Researcher: A leucine at the very end of the chain marks this site on an integral membrane protein from Mytilinidiales.

The target is: MAAPNKILLSAAALHTLLSAAHTASGLTMFKDPAFARLPAILTKRVQAGWFEGSVFFAMLGLINYRWAHSGLADSTELGVAGLISLVCFGAGGWYAKSGDKAGGVLLTFAGLLQGVGVRSVL

The starting nanobody is: DVQLVESGGGLVQAGGSLRVSCAASGRTDYVRAMGWFRQAPGKEREFVAAIRWLVGITYYADSVKGRFTISRDSAKNTVYLQMNSLKPEDTAVYYCAASESPNPDDAYDEDAYPYWGQGTQVTVSS

Structure prediction before any mutation:
């Protein structure tokens, strides 16, 4: 029986931790009184999007875990890997530009780790 | 379970060419690599060539590099081994094998291949 790919296991762990950190960050961030100055609908939309992002990281954790054990099955999964990279590097750049340098570094590293891991099972 | 059926073996003169094929059926959606191993009489089975299924990266034993080409037809779940410039030393039973391993380095390791064909005889006369 083949051992799972260690790079993709690391990516799975990182994305799972990012899901938890992203959730905790949101719970703190939305206590900021600046949100009371926004129309309620805008605050609700931001909250929904933020916690959908937390679920997204959880899904990435699961996907990277499966790929660590099974490799990528077909070109559709290569497409999913490309979309993950697009989101990680895109959001990483966006956070860095907006002044969240720690978030930018973490997302960029997550994208690099996932990309190297995917390449290592091709 | 994956079933593997080889075909195309035979008798050929030294310097000649032969193509063997292996068709996979059954639970093939978990297959990540297919390969060829060979066993000459009185010798241990040895790695010949392998191909990663998704992107087609190939691996060869040093003894066959430049002479043998492995390829695949993913629509037919079939792998081919084109054997050129054949030598009497290439005479063997050629076995098709399939692996579910996610790791490319396992391509060389016959223990990473749980599925095997019955083999096809290739005989190269001098």

How do they meet?

Modeller: Structures and outcomes here all come from prediction, with nothing measured in a lab. Numbering each chain sequentially, the binder's R32 in CDR1 hydrogen-bonds to the backbone of target S70 and rests against A73. In CDR2, R52 bonds to the backbone of target V121 and L122, L54 lies against target L72, D74 and L78, and V55 meets L122. In CDR3, P102 touches target H69, N103 bonds to the backbone of target A3, and P104 sits on target S120 and V121.

Researcher: What do the binder substitutions V31I and A107V do?

Modeller: Predicted binding is improved, and both carry forward. Neither position, in CDR1 and CDR3 respectively, touches the target steadily before or after, so contacts don't explain the gain.

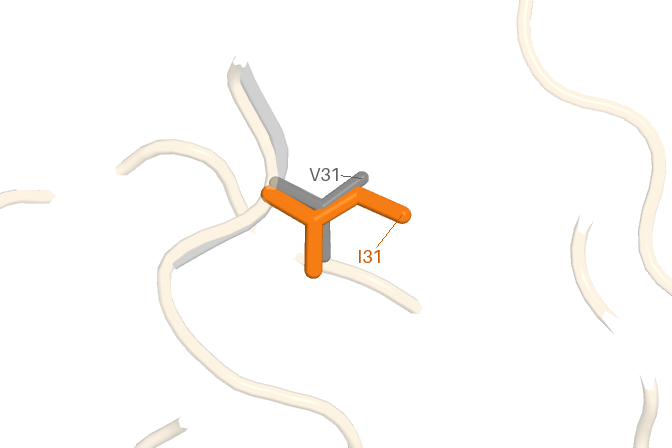
V31I is shown with the old side chain gray and the new orange; target residues, blue in close-ups, are too distant to appear here. Throughout, dashed lines are the polar contacts of just the one model drawn; some don't hold up in repeat predictions, and the text doesn't count them.

Researcher: And adding D29E with L54K?

Modeller: Predicted affinity falls sharply, with no reliable placement of the binder. D29 in CDR1 only grazes target A73, so I suspect the charge that lysine brings beside the target's leucines.

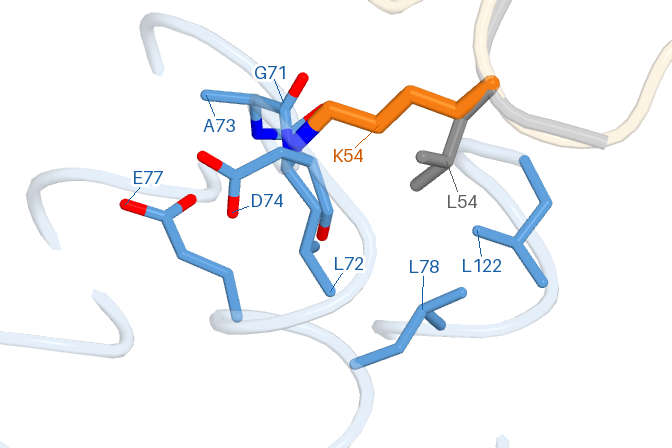
L54K is overlaid on the earlier pose near target L72, D74 and L78.

Researcher: What about L54S with N103K?

Modeller: This variant is predicted to bind far more weakly, and its position is uncertain. Serine offers little of leucine's nonpolar surface, while lysine may not reproduce the bond to target A3.

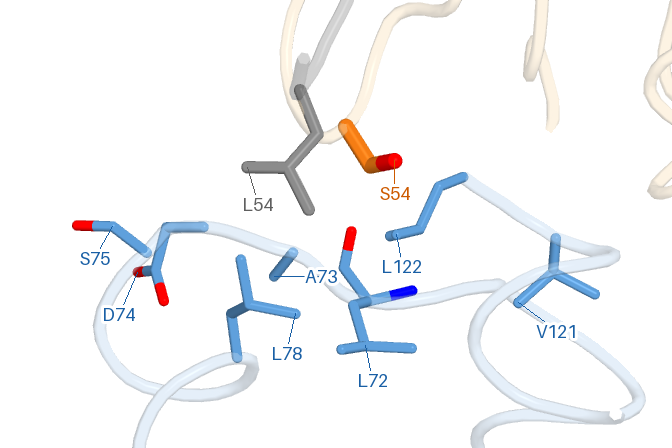
L54S appears with target L72, D74 and L78.

Researcher: L54F with I57Q?

Modeller: The modelled interface deteriorates badly, leaving no dependable arrangement. I57 in CDR2 only brushes target L122. Phenylalanine stays hydrophobic, but its ring may be too bulky for leucine's place.

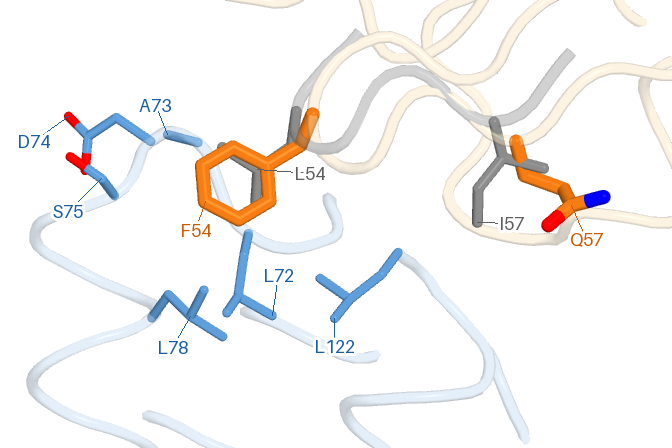
L54F and I57Q appear with target L72, L78 and L122.

Researcher: L54I with N103T?

Modeller: Predicted binding is greatly reduced, with no convincing fit. Both new side chains branch close to the backbone, which could disturb packing around target L72 or the bond to target A3.

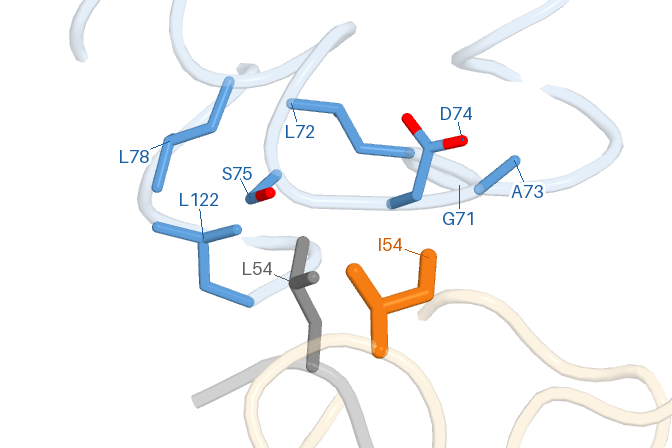
L54I is drawn beside target L72, D74 and L78.

Researcher: How about E100N with P104W?

Modeller: Predicted affinity rises, and both substitutions join the best design so far. Binder position 100 gives up its faint contact with target S70. W104 still lies against target S120, no longer V121, and gains a backbone-to-backbone hydrogen bond with S120. Binder N103 also gains packing and a hydrogen bond with target N5. Replacing proline frees a backbone NH and may let the loop settle differently, though neither substitution is tested alone.

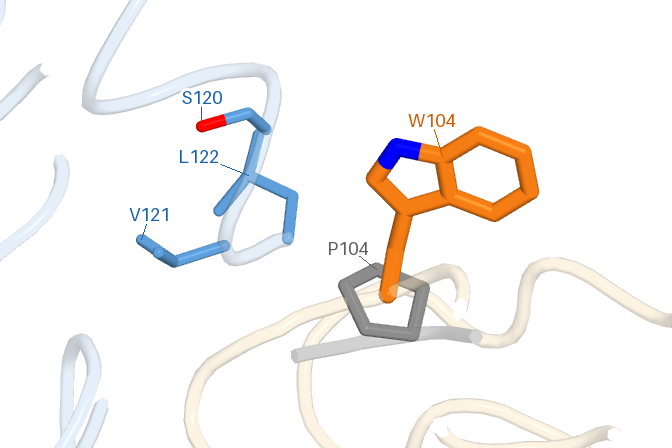
P104W is shown with target S120, V121 and L122.

Researcher: S101L with N103T?

Modeller: Against the updated design, predicted affinity drops steeply, and the binder has no clear placement. S101 scarcely reaches target A2, whereas N103 bonds to target A3 and N5, a span threonine may be too short for.

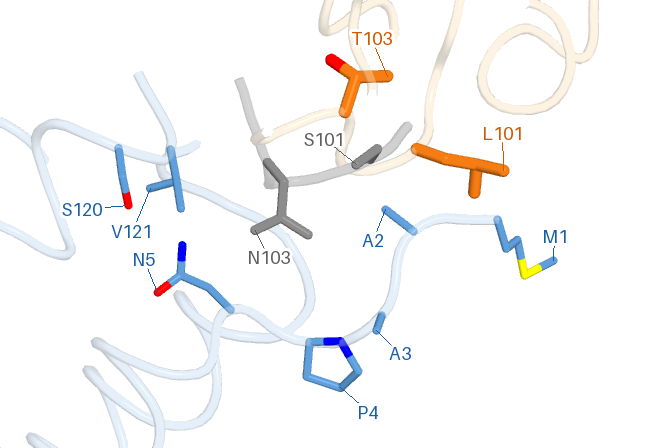
N103T and S101L appear with target A2, A3 and N5.

Researcher: V55N with P102R?

Modeller: Predicted binding is much reduced, and the docking is unresolved. V55 now only skims target L78 and L122, but P102 nestles against target A68, H69 and V121, where a long, charged arginine may not fit.

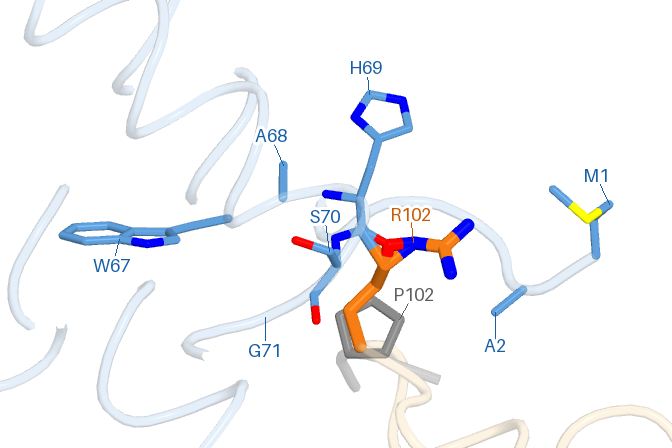
P102R is drawn near target A68, H69 and S70.

Researcher: What happens with R32Y and L54R?

Modeller: The modelled interface deteriorates severely, and no new contacts can be trusted. Tyrosine may miss the bond to target S70. Arginine at binder position 54 may suit the target's leucines poorly, despite the acidic D74 nearby.

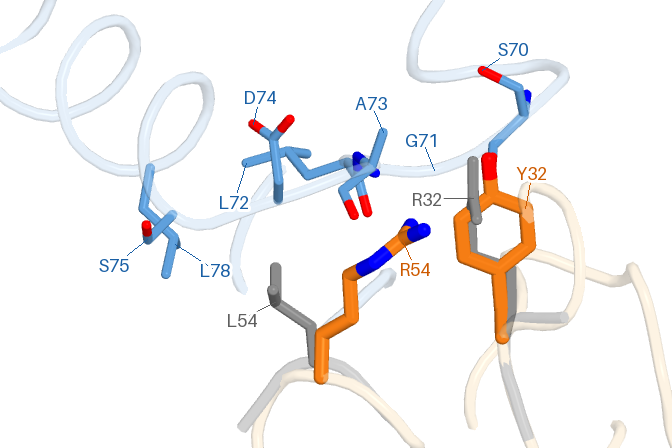
L54R and R32Y are overlaid on the earlier pose near target S70, L72 and D74.

Researcher: P102V with N103L?

Modeller: The variant is predicted to bind much more weakly, without a settled orientation. Valine lacks proline's constraining ring, and leucine, though near asparagine in size, has no amide to offer target A3 or N5. Either could matter.

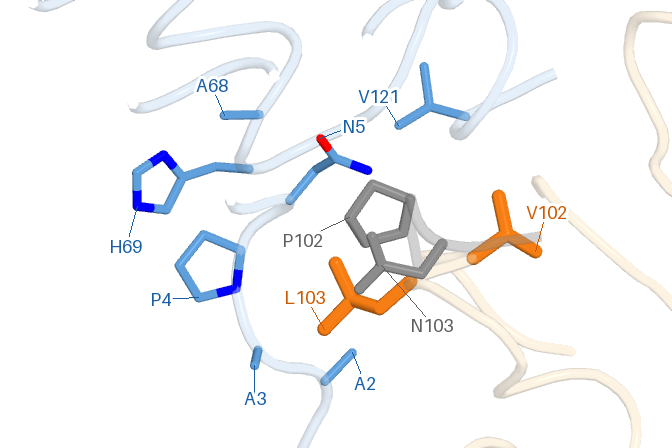
P102V and N103L are laid onto the earlier pose beside target A3, N5 and H69.

Researcher: P102A with D106I?

Modeller: Predicted affinity falls a long way, and the binder shifts. A102 keeps target V121 but loses A68 and H69, while binder position 106 in CDR3 still just grazes target A2. W104 gains contact with target L122, but R52 loses its bond to target V121, N103 its bond to target A3, and L54 its contact with target L78. Proline's rigidity may therefore help align the wider interface.

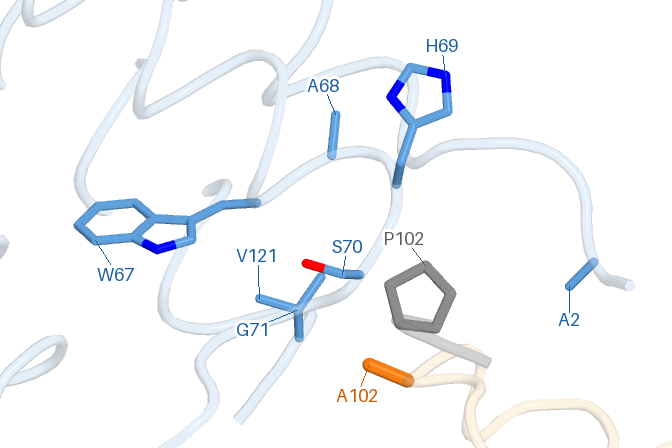
P102A appears with target A68, H69 and V121.

Researcher: L54I with S101N?

Modeller: Predicted binding is sharply reduced, with the complex poorly defined. S101 hardly touches the target, which suggests that even leucine's isomer fits badly against target L72, D74 and L78, although S101N could also alter its loop.

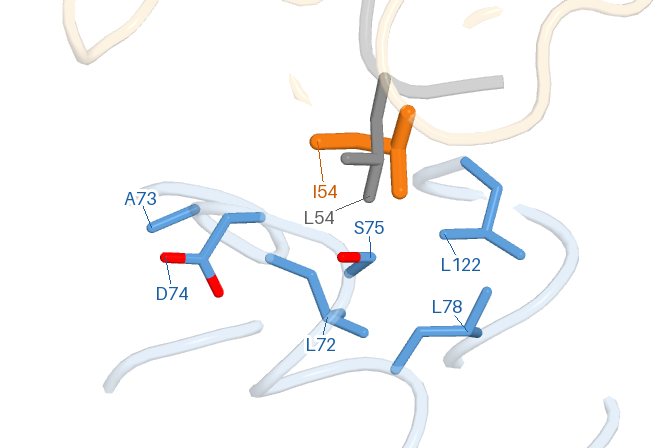
L54I is shown among target L72, D74 and L78.

Researcher: And R32T with D106R?

Modeller: The modelled interface deteriorates greatly, and no credible pose emerges. Threonine probably cannot reach the backbone of target S70. The charge reversal at binder position 106, near target A2, may contribute too.

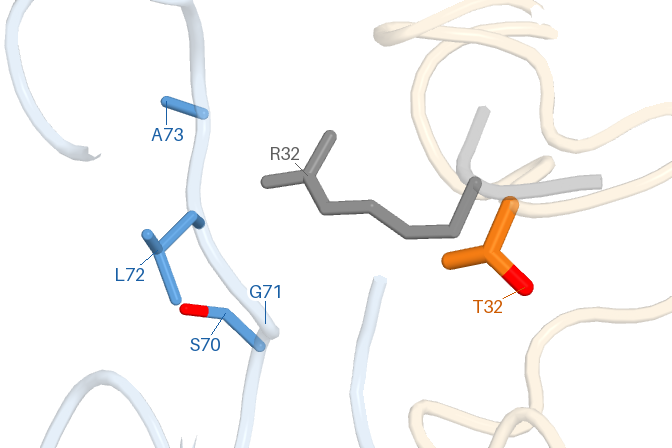
R32T is drawn beside target S70 and A73.

Researcher: P102R with N103Y?

Modeller: Predicted affinity plunges, leaving the binder's placement in doubt. Larger side chains at these neighbouring positions could crowd target H69 and disrupt the bonds to target A3 and N5.

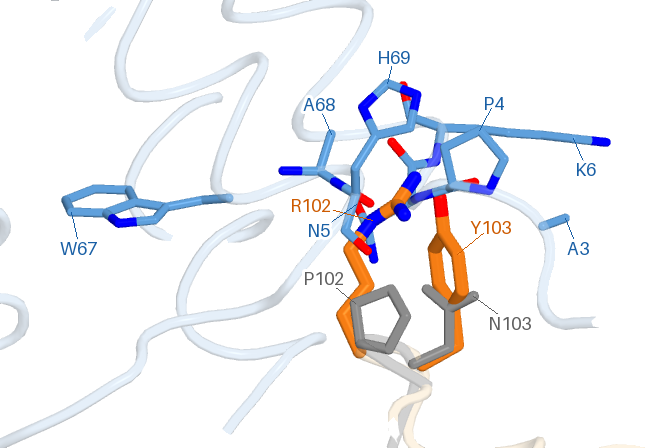
P102R and N103Y are overlaid on the earlier pose near target A3, N5 and H69.

Researcher: R32S with R52H?

Modeller: Far weaker binding is predicted, with no reliable geometry. Both arginines bond to the target's backbone, at S70 and at the chain's end, and the shorter replacements probably lack the reach.

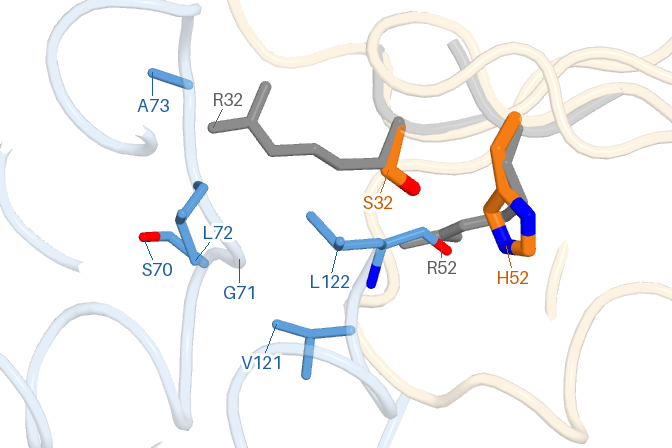
R32S and R52H are laid onto the earlier pose beside target S70, V121 and L122.

Researcher: What about R52D with V55Y?

Modeller: Predicted binding is heavily reduced, and the new contacts are uncertain. Aspartate cannot donate arginine's hydrogen bonds and may be repelled by the terminal carboxylate of target L122. Tyrosine adds bulk where valine makes only light contact.

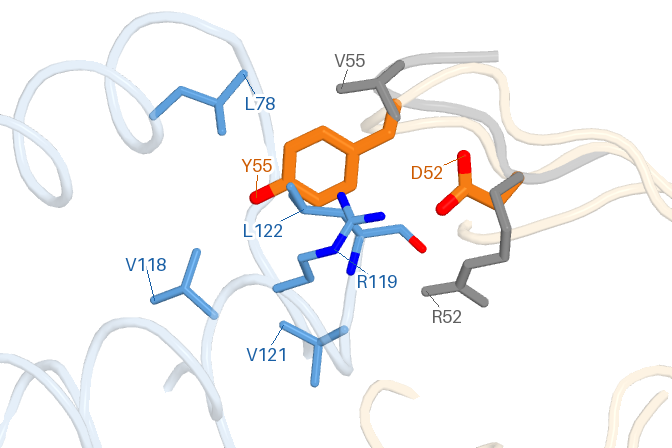
V55Y and R52D are overlaid on the earlier pose near target L78, V121 and L122.

Researcher: R32I with P102F?

Modeller: The modelled interface deteriorates drastically, with no firm docking. Isoleucine's side chain cannot bond to target S70, and phenylalanine may overfill proline's place against target A68, H69 and V121.

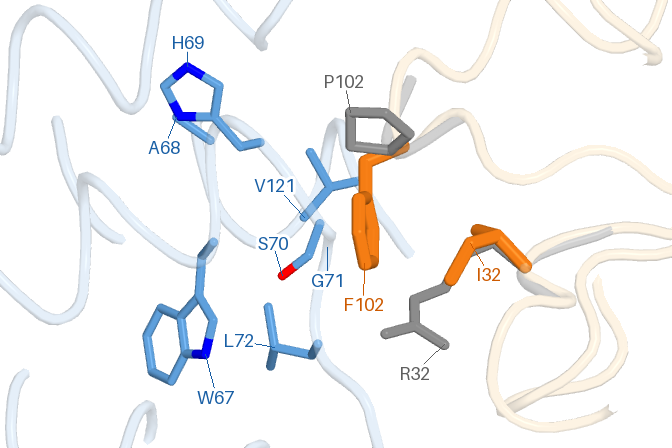
P102F and R32I are laid onto the earlier pose beside target H69, S70 and V121.

Researcher: L54F with P102N?

Modeller: Predicted affinity falls steeply, and the binder cannot be placed with confidence. Phenylalanine may crowd target L72 and L78, while asparagine puts a more flexible, polar residue by target A68 and V121. Their effects cannot be separated.

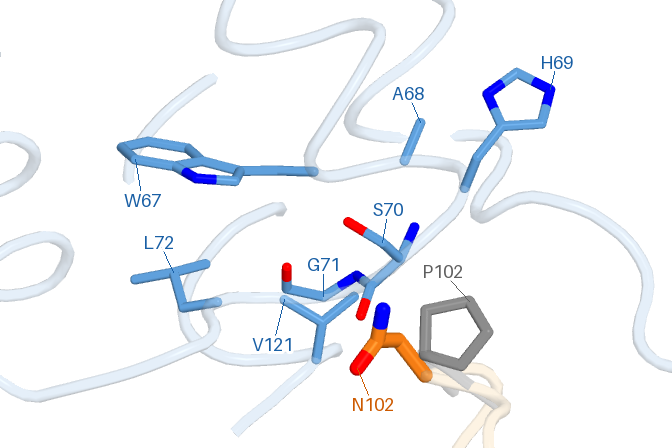
P102N is overlaid on the earlier pose near target A68, H69 and V121.

Researcher: Which design comes out best overall?

Modeller: The one carrying V31I, E100N, P104W and A107V: DVQLVESGGGLVQAGGSLRVSCAASGRTDYIRAMGWFRQAPGKEREFVAAIRWLVGITYYADSVKGRFTISRDSAKNTVYLQMNSLKPEDTAVYYCAASNSPNWDDVYDEDAYPYWGQGTQVTVSS

It is predicted to bind far more tightly than the start, with moderate confidence in the modelled interface.

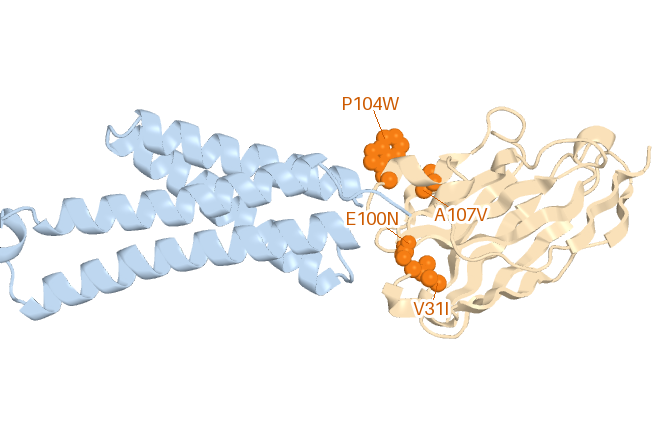
The final complex shows the target pale blue and the binder pale orange, with side chains changed from the start as orange spheres.

Researcher: So what does this target want from a binder?

Modeller: The predictions favor hydrogen bonds to its backbone, supported by close packing. That means long donors at binder R32 and R52, reaching target S70, V121 and L122, and a small amide at N103 for target A3 and N5. They favor leucine at binder position 54 against target L72, D74 and L78, and compact, rigid proline at 102 against target A68, H69 and V121. At 104 they favor tryptophan, introduced alongside N100, with its backbone bonding to target S120.

Avoid shortening the arginines or making them hydrophobic, replacing P102 or N103, or changing the size, branching or charge of L54. Because the substitutions come in pairs, each single-position preference remains an inference.